Student: The binder here is an antibody Fv, and it covers a mixed surface of its target, a DUF2442 domain-containing protein, where acidic side chains surround a greasy patch. These are the sequences we start from, each chain numbered straight through from its first residue.
Target: MEPLVDITTVDVVGEYRLRLVFEDGTVGEVDFTGRDWRGVFEPLRDPAYFARVDVDPEGGTISWPNGADMAPEPLHEEARRNAVQPAPSTG
Starting binder: VH: EVQLVESGPSLVKPSQTLSLTCSVTGDSIRLNHWNWIRKFPGNKLEFMGYIARRGKTYYKPSLKSRISITRDTSKNQYFLQLNSVTAEDTATYYCARKLGYDPNTNEASSYWGQGTSVTVSS VL: DIQMTQTTSSLSASLGDGITISCRASQDTEGKVNWYQQKPDGTVKLLIYYADNLKSGVPSRFSGSGSGTDYSLTISNLEQEDIATYFCQQEDKSSATFGGGTKLEIK

A model of the two together, with the target as the first chain:
């Protein structure tokens, strides 16, 4: 069974950098610098448009005003690699 | 690989409810959004609606009073109910995974079942 | 609802030719137009997503273009396996609409 990794909060923390909070408690950053934005994502070539990101609570992910969104699972993987881990139980 | 298979009756009487099941393997239905689409005689496609990963449904306005899409995540299945059918509901019905974009692969995917033919006739 | 119009309902072409299928939306789709191939046996395959992105595994002789209300699918160097009906589709969170389809025959 695949766990749900829905995004509940997004904050813009730099040009093309986001801090994401997931339902499973993961908090981490994702970096889109240098991304090749095509099709519905072309408006994101403008950093001001990129910054208009918000959470779509029904999709459990981030979206932009034109309705473009992304699968949350790859974002969770990147955020976890760049996470402040939840305080570990002392082993 | 993701596979979708439609199942249900091939013949339904007018005024009754059409009920179809989509069985999904190779993916978890709770992680994606799921469409119902039909193809009429004459080869026209009509989007009917979808159920989102968090359970909200979206329906074509002309069908909204008659349609219900539900799911059972423990069986990895989702369902179509279409009430008060008439001969105009005769079609091949498809289930399909709604297009999803993965930013890490820079790729989107959509997968369709083979379709199931339904005739509405007395 | 957005209406999607494919004015050409059928096309006949020779092996090796190039063709273009047009699709017009009743209002700006912001690039949310996909192209699907339906083979005679009924199987459906995504070819192009978000106007111009080629799905992996689809031959490079397929391409998509367009913006706003006008979109096109181009198939170059036609092969026998390209016999199919081609549909454009607008799709967003709250709606989806298919074009009427263009049936391609190889003569």
């Amino acid at each position: 069974m695949e766990p749900l990794v829905d995004i509940t909060t997004v904050d813009v923390v730099g040009e093309y950098r986001l801090r994401l909070v997931f339902e499973d408690g993961t908090v981490g950053e994702v970096d889109f610098t240098g991304r090749d934005w095509r099709g519905v994502f072309e408006p994101l070539r403008d950093p001001a448009y990129f910054a208009r990101v918000d959470v779509d609570p029904e999709g459990g992910t981030i979206s932009w005003p034109n309705g473009a969104d992304m699968a949350p699972e790859p974002l969770h993987e990147e955020a976890r690699r760049n996470a402040v881990q939840p305080a570990p139980s002392t082993g | 690989e993701v596979q979708l298979v439609e199942s249900g009756p091939s013949l339904v009487k007018p005024s009754q409810t059409l009920s179809l099941t989509c069985s999904v393997t190779g993916d978890s239905i709770r992680l994606n959004h799921w469409n119902w689409i039909r193809k009429f005689p004459g080869n026209k496609l009509e989007f009917m609606g979808y159920i989102a990963r968090r359970g909200k449904t979206y329906y074509k306005p002309s069908l909204k009073s008659r349609i219900s899409i539900t799911r059972d995540t423990s069986k990895n299945q989702y369902f179509l109910q279409l009430n008060s059918v008439t001969a105009e509901d005769t079609a091949t019905y498809y289930c399909a995974r709604k297009l999803g974009y993965d930013p890490n692969t820079n790729e989107a995917s959509s997968y369709w079942g083979q379709g199931t033919s339904v005739t509405v006739s007395s | 609802d957005i209406q999607m119009t494919q004015t050409t309902s059928s096309l006949s072409a020779s092996l090796g030719d190039g063709i273009t299928i047009s699709c017009r939306a009743s209002q700006d789709t912001e690039g949310k137009v996909n192209w699907y191939q339906q083979k005679p046996d009924g199987t459906v395959k995504l070819l192009i997503y978000y106007a111009d992105n080629l799905k992996s595994g689809v031959p490079s002789r397929f391409s998509g273009s367009g913006s706003g209300t006008d979109y096109s699918l181009t198939i170059s160097n036609l092969e026998q396996e390209d016999i199919a009906t081609y549909f454009c589709q607008q799709e967003d969170k709250s709606s989806a609409t298919f074009g009427g389809g263009t049936k391609l025959e190889i003569k």
What does that surface look like up close?

Tutor: The target's acidic residues include Asp6, Glu23, Glu58 and Glu73. Its greasy patch has Phe32, Val40, Phe41, Met70, Pro74 and Leu75, with Arg35 and Arg38 close by. In the starting model, heavy-chain Arg53 and Arg54 form salt bridges with the acids, the third heavy-chain loop lies over the greasy patch, and the light chain covers Gly39 to Phe41. Everything we discuss, structures and outcomes alike, is a model's prediction; no experiment has tested any of it.

Student: The first candidate carries one edit in the first heavy-chain loop, L31D. What happens?

Tutor: In the parent, heavy-chain Leu31 rests against the target's Glu2. Predicted binding is reduced, so the parent stays. The model finds no reliable placement for Asp31. A likely reason is charge: an acid here faces Glu2, with Glu73 also near.

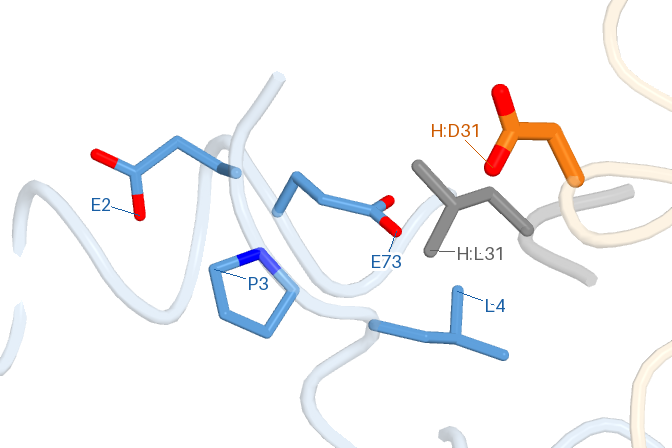
Heavy-chain L31D near the target's Glu2, Pro3, Leu4 and Glu73, with the old side chain in gray, the new one in orange and the target in blue. Each close-up shows one of several predicted models, with close polar atoms joined by dashes; only those that persist from model to model count as bonds in the text.

Student: Next is heavy-chain Y101I, in the third loop. What does the tyrosine do before the edit?

Tutor: It lies against the target's Phe41, and its backbone hydrogen-bonds with the backbone of Ala71. With Ile101 the candidate ranks lower, and the parent is kept. The new side chain has no dependable position in the model. Perhaps the loss of the aromatic ring beside Phe41 matters.

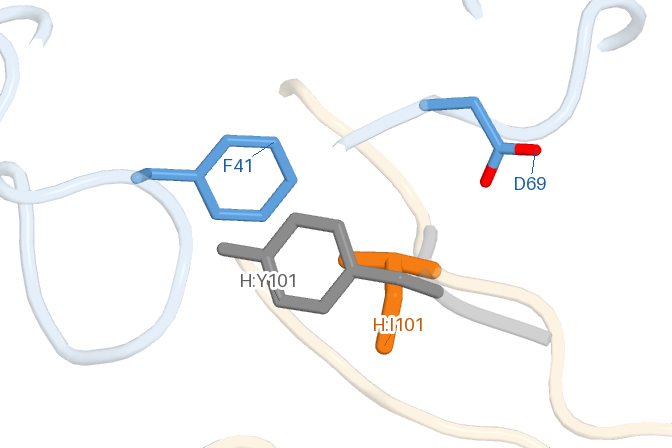
Heavy-chain Y101I beside the target's Phe41 and Asp69.

Student: Now two edits together: heavy-chain P103Y and light-chain G31D.

Tutor: Heavy-chain Pro103 touches the target's Met70, Pro74 and Leu75, and its backbone hydrogen-bonds to Arg35. Light-chain Gly31 only grazes Val40. The predicted effect is positive, and this candidate becomes the parent. Tyr103 now covers Val30, Phe32, Arg35, Leu75 and Glu78, its side chain hydrogen-bonds to the backbone of Asp31, and the backbone bond to Arg35 stays. A larger aromatic side chain plausibly suits this greasy patch. Light-chain Asp31 makes only slight contact, but the two edits are not tested apart.

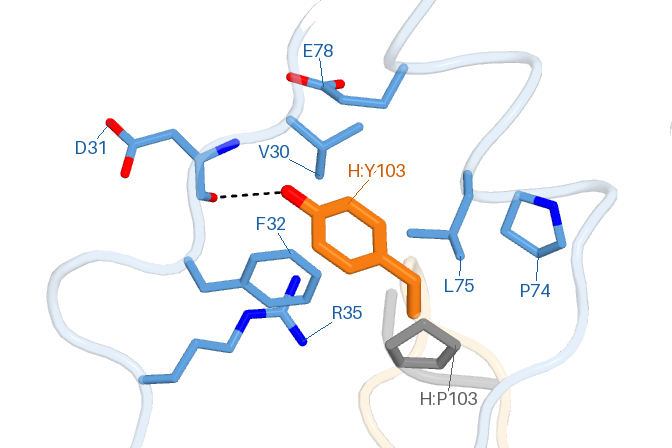
Heavy-chain P103Y among the target's Val30, Asp31, Phe32, Arg35, Pro74, Leu75 and Glu78.

Student: From that new parent, what do heavy-chain L31K and Y101L do as a pair?

Tutor: Leu31 now leans on the target's Glu73, while Tyr101 covers Phe41 and Met70 and keeps its backbone pairing with Ala71. Predicted binding is essentially unchanged, so the parent stays. Lys31 forms a salt bridge with Glu2, as opposite charges can, but Leu101 reaches only Val40 and the binder shifts. The gain at 31 may offset the loss at 101, though the pair can't show that.

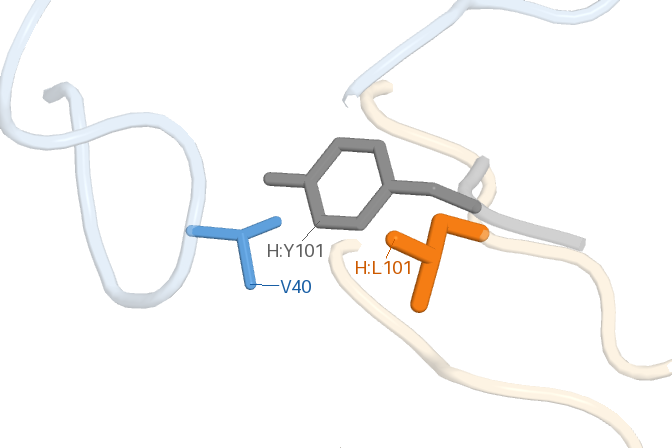
Heavy-chain Y101L near the target's Val40, with the old binder laid onto the new pose.

Student: The next candidate has three edits: heavy-chain D102V and N104P, and light-chain D31Q.

Tutor: Heavy-chain Asp102 and Asn104 both rest on the target's Pro74, and light-chain Asp31 brushes Gly39 and Val40. The set is predicted to be tolerated, with no real change, and the parent is retained. Val102 and light-chain Gln31 have no steady contact, and Pro104 just grazes Arg35. Tyr103 also loses its bond to the backbone of Asp31, while heavy-chain Asn106 gains one to the backbone of Asp36. Such gains and losses may cancel out.

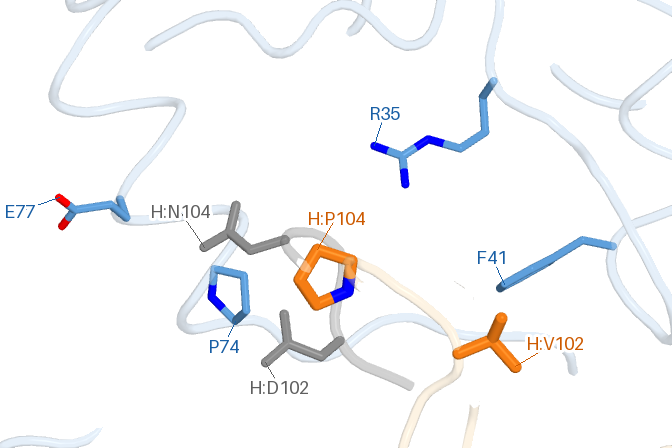
Heavy-chain D102V and N104P near the target's Arg35, Phe41, Pro74 and Glu77.

Student: What about a positive charge in the third loop, heavy-chain Y101R?

Tutor: Tyr101 still has its contacts with Phe41 and Met70 and its backbone pairing with Ala71. This edit is predicted to be strongly damaging, and the parent holds. The model can't place Arg101 with confidence. A charged side chain is probably a poor match for the greasy Phe41 and Met70.

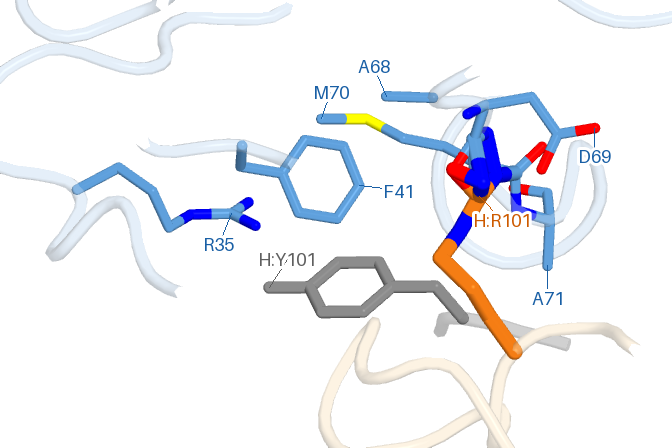
Heavy-chain Y101R near the target's Arg35, Phe41, Ala68, Asp69, Met70 and Ala71.

Student: Then heavy-chain Y103W comes with light-chain K32R and Y50L.

Tutor: Heavy-chain Tyr103 has the broad contacts it gained earlier. Light-chain Lys32 hydrogen-bonds to the backbone of the target's Asn66, and light-chain Tyr50 covers Val40 and Phe41. Predicted binding comes out level, so the parent carries on. Trp103 reaches Phe41 and Met70 but gives up both of Tyr103's hydrogen bonds. Arg32 bonds to the backbone of Pro65 instead, and Leu50 keeps only Val40. Trp is also aromatic, which may be why the swap is bearable.

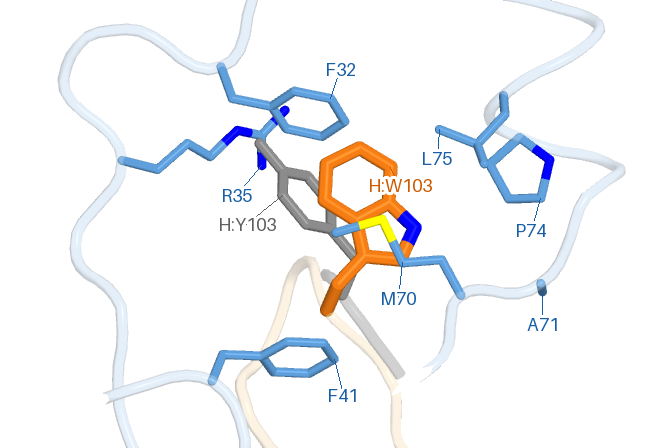
Heavy-chain Y103W near the target's Phe32, Arg35, Phe41, Met70, Ala71, Pro74 and Leu75, with the old binder laid onto the new pose.

Student: Heavy-chain R30Y is a single edit in the first loop. How does it fare?

Tutor: Arg30 lightly touches the target's Met1, Glu2 and Leu4. The candidate ranks lower, and the parent remains. Tyr30 gets no trustworthy placement. Losing a positive charge near Glu2 could contribute, but contacts this light don't settle it.

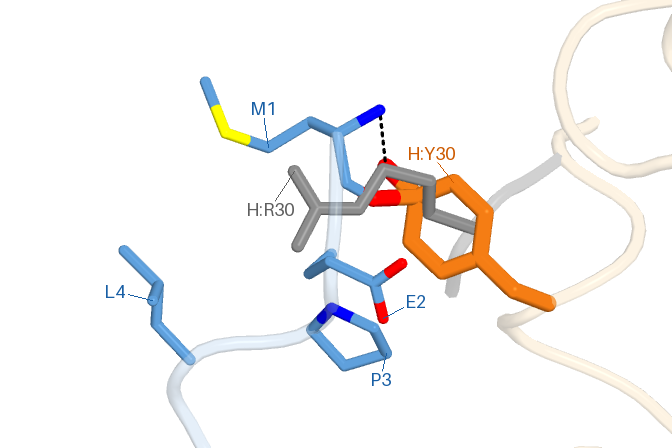
Heavy-chain R30Y near the target's Met1, Glu2, Pro3 and Leu4.

Student: And heavy-chain R53N with light-chain E30K?

Tutor: Heavy-chain Arg53, in the second loop, forms salt bridges with the target's Asp6 and Glu73 and lies on Pro72. Light-chain Glu30 only skims Val40 and Asn66. The modelled interaction gets much weaker, and the parent stays in place. Neither new side chain is placed confidently. Asn has no charge to pair with those two acids, a probable cause, although the light-chain edit isn't ruled out.

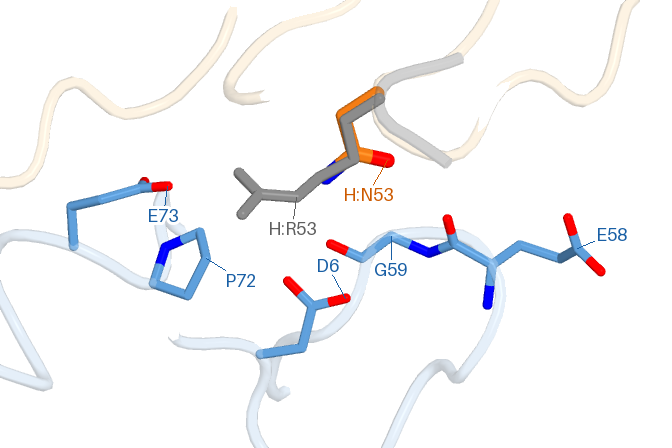
Heavy-chain R53N near the target's Asp6, Glu58, Gly59, Pro72 and Glu73, with the variant laid onto the earlier design's pose.

Student: Three heavy-chain edits follow: H33Y, Y103W and N104T.

Tutor: His33 has no steady contact, Tyr103 spans Val30 to Glu78 as before, and Asn104 rests on the target's Pro74. Predicted binding is improved by a large margin, and this candidate is the new parent. Tyr33 now meets Glu58, and the unedited heavy-chain Tyr50 hydrogen-bonds to the same residue. Trp103 covers Phe32, Phe41, Met70, Pro74 and Leu75, and bonds to the backbone of Ala71. Thr104 stays on Pro74. The added aromatic surface may help, but the three edits can't be credited separately.

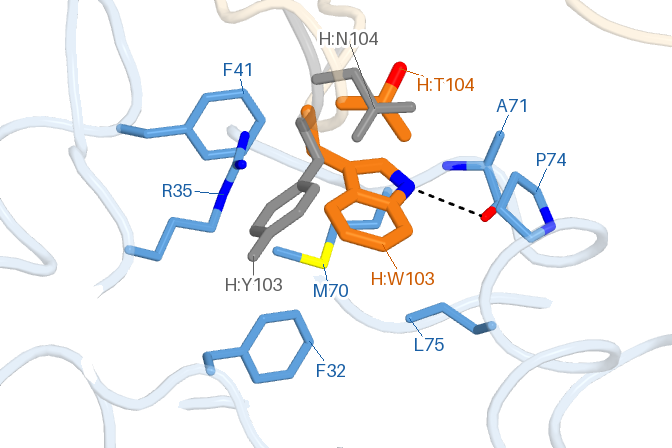
Heavy-chain Y103W and N104T near the target's Phe32, Arg35, Phe41, Met70, Ala71, Pro74 and Leu75, with the old binder laid onto the new pose.

Student: Does heavy-chain N106P change much?

Tutor: Asn106 hydrogen-bonds to the backbone of the target's Asp36 and Arg38 and lies against Arg38. The predicted effect is strongly negative, so the parent is unchanged. Pro106 merely brushes those residues, and the binder shifts. Proline's side chain has no hydrogen-bonding group, which probably explains part of the loss.

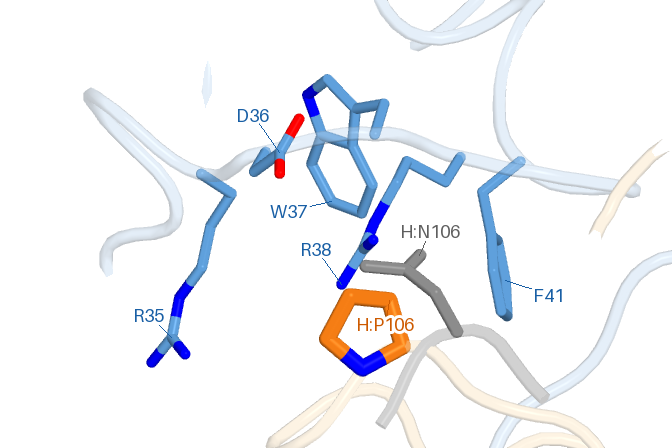
Heavy-chain N106P near the target's Arg35, Asp36, Trp37, Arg38 and Phe41.

Student: Next are heavy-chain Y50F and R53L, with light-chain N53V.

Tutor: Heavy-chain Tyr50 hydrogen-bonds to the target's Glu58. Heavy-chain Arg53 pairs with Asp6 and Glu73 and also touches Leu4, Val5 and Gly59. Light-chain Asn53 sits on Gly39. The trio is predicted to be severely damaging, and the parent survives. Phe50 loses contact, Leu53 keeps only Gly59, and light-chain Val53 still meets Gly39. The lost charge at heavy-chain 53 is a reasonable suspect, as it is with Asn there, but this set doesn't isolate it.

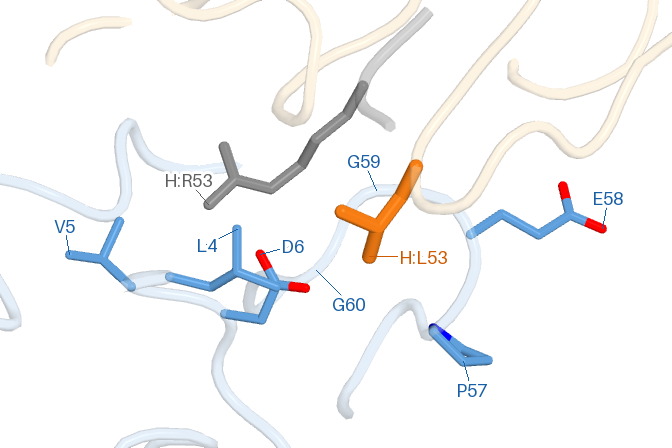
Heavy-chain R53L near the target's Leu4, Val5, Asp6, Pro57, Glu58, Gly59 and Gly60.

Student: Heavy-chain G100I comes alone. What was the glycine doing?

Tutor: Gly100 has no steady contact with the target. With isoleucine the candidate ranks higher and becomes the parent. Ile100 now rests on Ala71, and Tyr101 gains a hydrogen bond to Arg35. A greasy side chain meeting a greasy neighbor is a likely benefit, and here the improvement belongs to one edit.

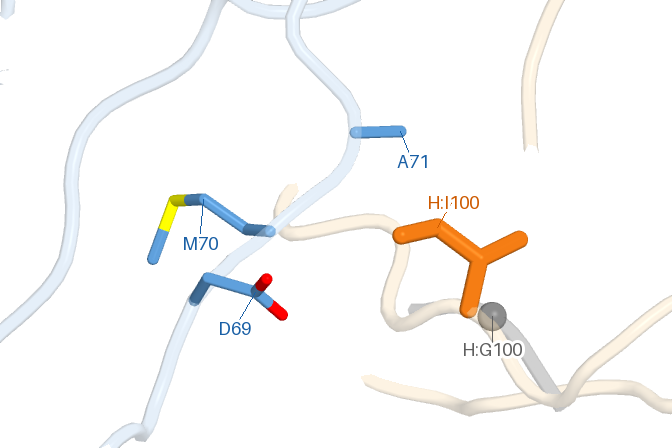
Heavy-chain G100I near the target's Asp69, Met70 and Ala71, with the old binder laid onto the new pose.

Student: And heavy-chain T104N?

Tutor: Thr104 just skims the target's Pro74. Predicted binding is reduced, and the parent is kept. Yet Asn104 sits more fully on Pro74 and hydrogen-bonds to Glu77, while Trp103 loses Pro74. The contacts don't clearly explain this result.

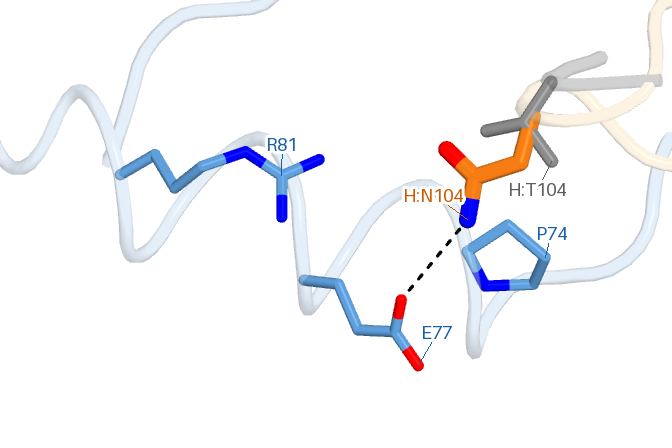
Heavy-chain T104N near the target's Pro74, Glu77 and Arg81.

Student: Now heavy-chain L31S with W103Y, which restores the tyrosine.

Tutor: Leu31 leans on the target's Glu73, and Trp103 covers a wide area from Val30 to Glu78. The modelled interaction gets stronger, and this candidate takes over as the parent. Ser31 hydrogen-bonds to Glu73, while Tyr103 regains its bond to the backbone of Asp31 and gives up Met70 and Pro74. Small polar Ser may suit an acidic neighbor better than Leu, but the edits share the credit.

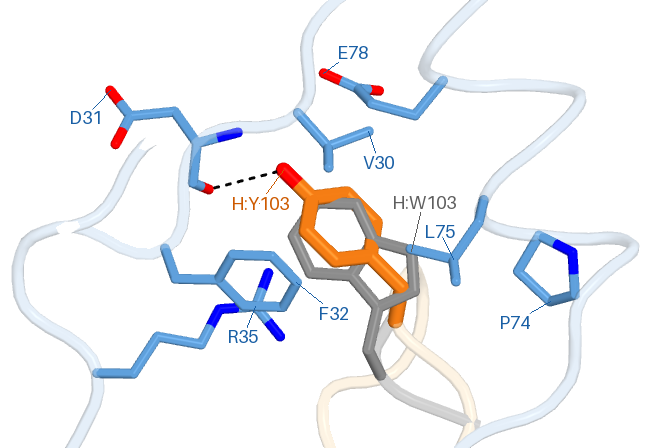
Heavy-chain W103Y near the target's Val30, Asp31, Phe32, Arg35, Pro74, Leu75 and Glu78.

Student: What about heavy-chain Y101F with light-chain Y50M?

Tutor: Heavy-chain Tyr101 hydrogen-bonds to the target's Arg35, covers Phe41 and Met70, and pairs through its backbone with Ala71. Light-chain Tyr50 covers Gly39, Val40 and Phe41. Predicted binding is sharply reduced, and the parent stands. Phe101 keeps the backbone pairing and Phe41 but loses Arg35 and Met70; light-chain Met50 keeps only Val40. Phe lacks tyrosine's hydroxyl, so the lost polar contact may matter, though either edit could be to blame.

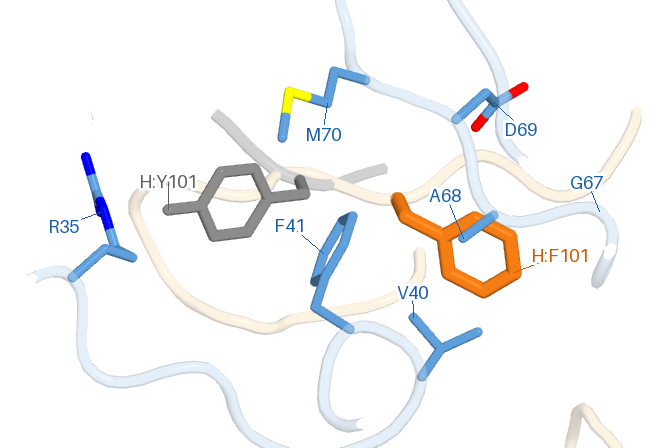
Heavy-chain Y101F near the target's Arg35, Val40, Phe41, Gly67, Ala68, Asp69 and Met70.

Student: So which design is best overall?

Tutor: It is the parent we now hold, predicted to bind far better than the start. It differs by heavy-chain L31S, H33Y, G100I, P103Y and N104T, and light-chain G31D.
Best design: VH: EVQLVESGPSLVKPSQTLSLTCSVTGDSIRSNYWNWIRKFPGNKLEFMGYIARRGKTYYKPSLKSRISITRDTSKNQYFLQLNSVTAEDTATYYCARKLIYDYTTNEASSYWGQGTSVTVSS VL: DIQMTQTTSSLSASLGDGITISCRASQDTEDKVNWYQQKPDGTVKLLIYYADNLKSGVPSRFSGSGSGTDYSLTISNLEQEDIATYFCQQEDKSSATFGGGTKLEIK

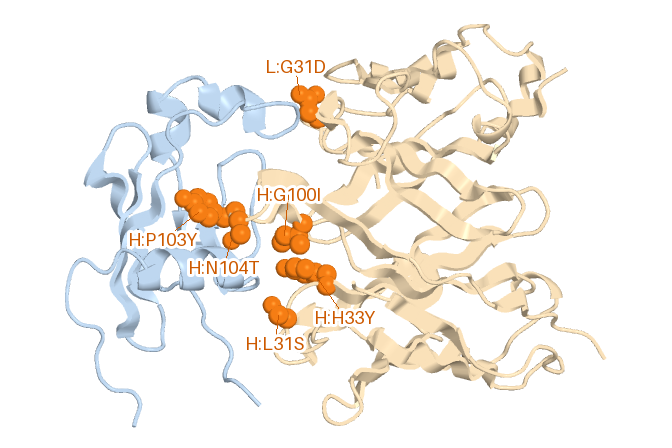
The whole final complex, with the target in pale blue, the binder in pale orange and the side chains that differ from the start as orange spheres.

Student: What does this target want from a binder?

Tutor: The predictions favor positive charge facing the acids. Keep heavy-chain Arg53 for Asp6 and Glu73; both sets that replace it do far worse, though each holds other edits. Arg54, never varied, pairs with Asp6 and Glu23, and light-chain Lys93 pairs with Asp56. Arg30 also looks worth keeping.

Over the greasy patch, they favor an aromatic at heavy-chain 103, where Tyr and Trp both serve, and Tyr at 101. Ile and Arg fail at 101, Phe fails alongside another edit, and Leu is tolerated only in a pair. Ile at 100 has the cleanest support. Asn106 should keep its polar side chain, not become proline.

At heavy-chain 31, avoid an acid; Ser appears in the best design, and Lys is tolerated in company. At 104, Thr is favored over Asn for reasons the contacts leave open. Light-chain Tyr50 covers Val40 and Phe41, but its importance is less certain, since it changes only alongside other edits.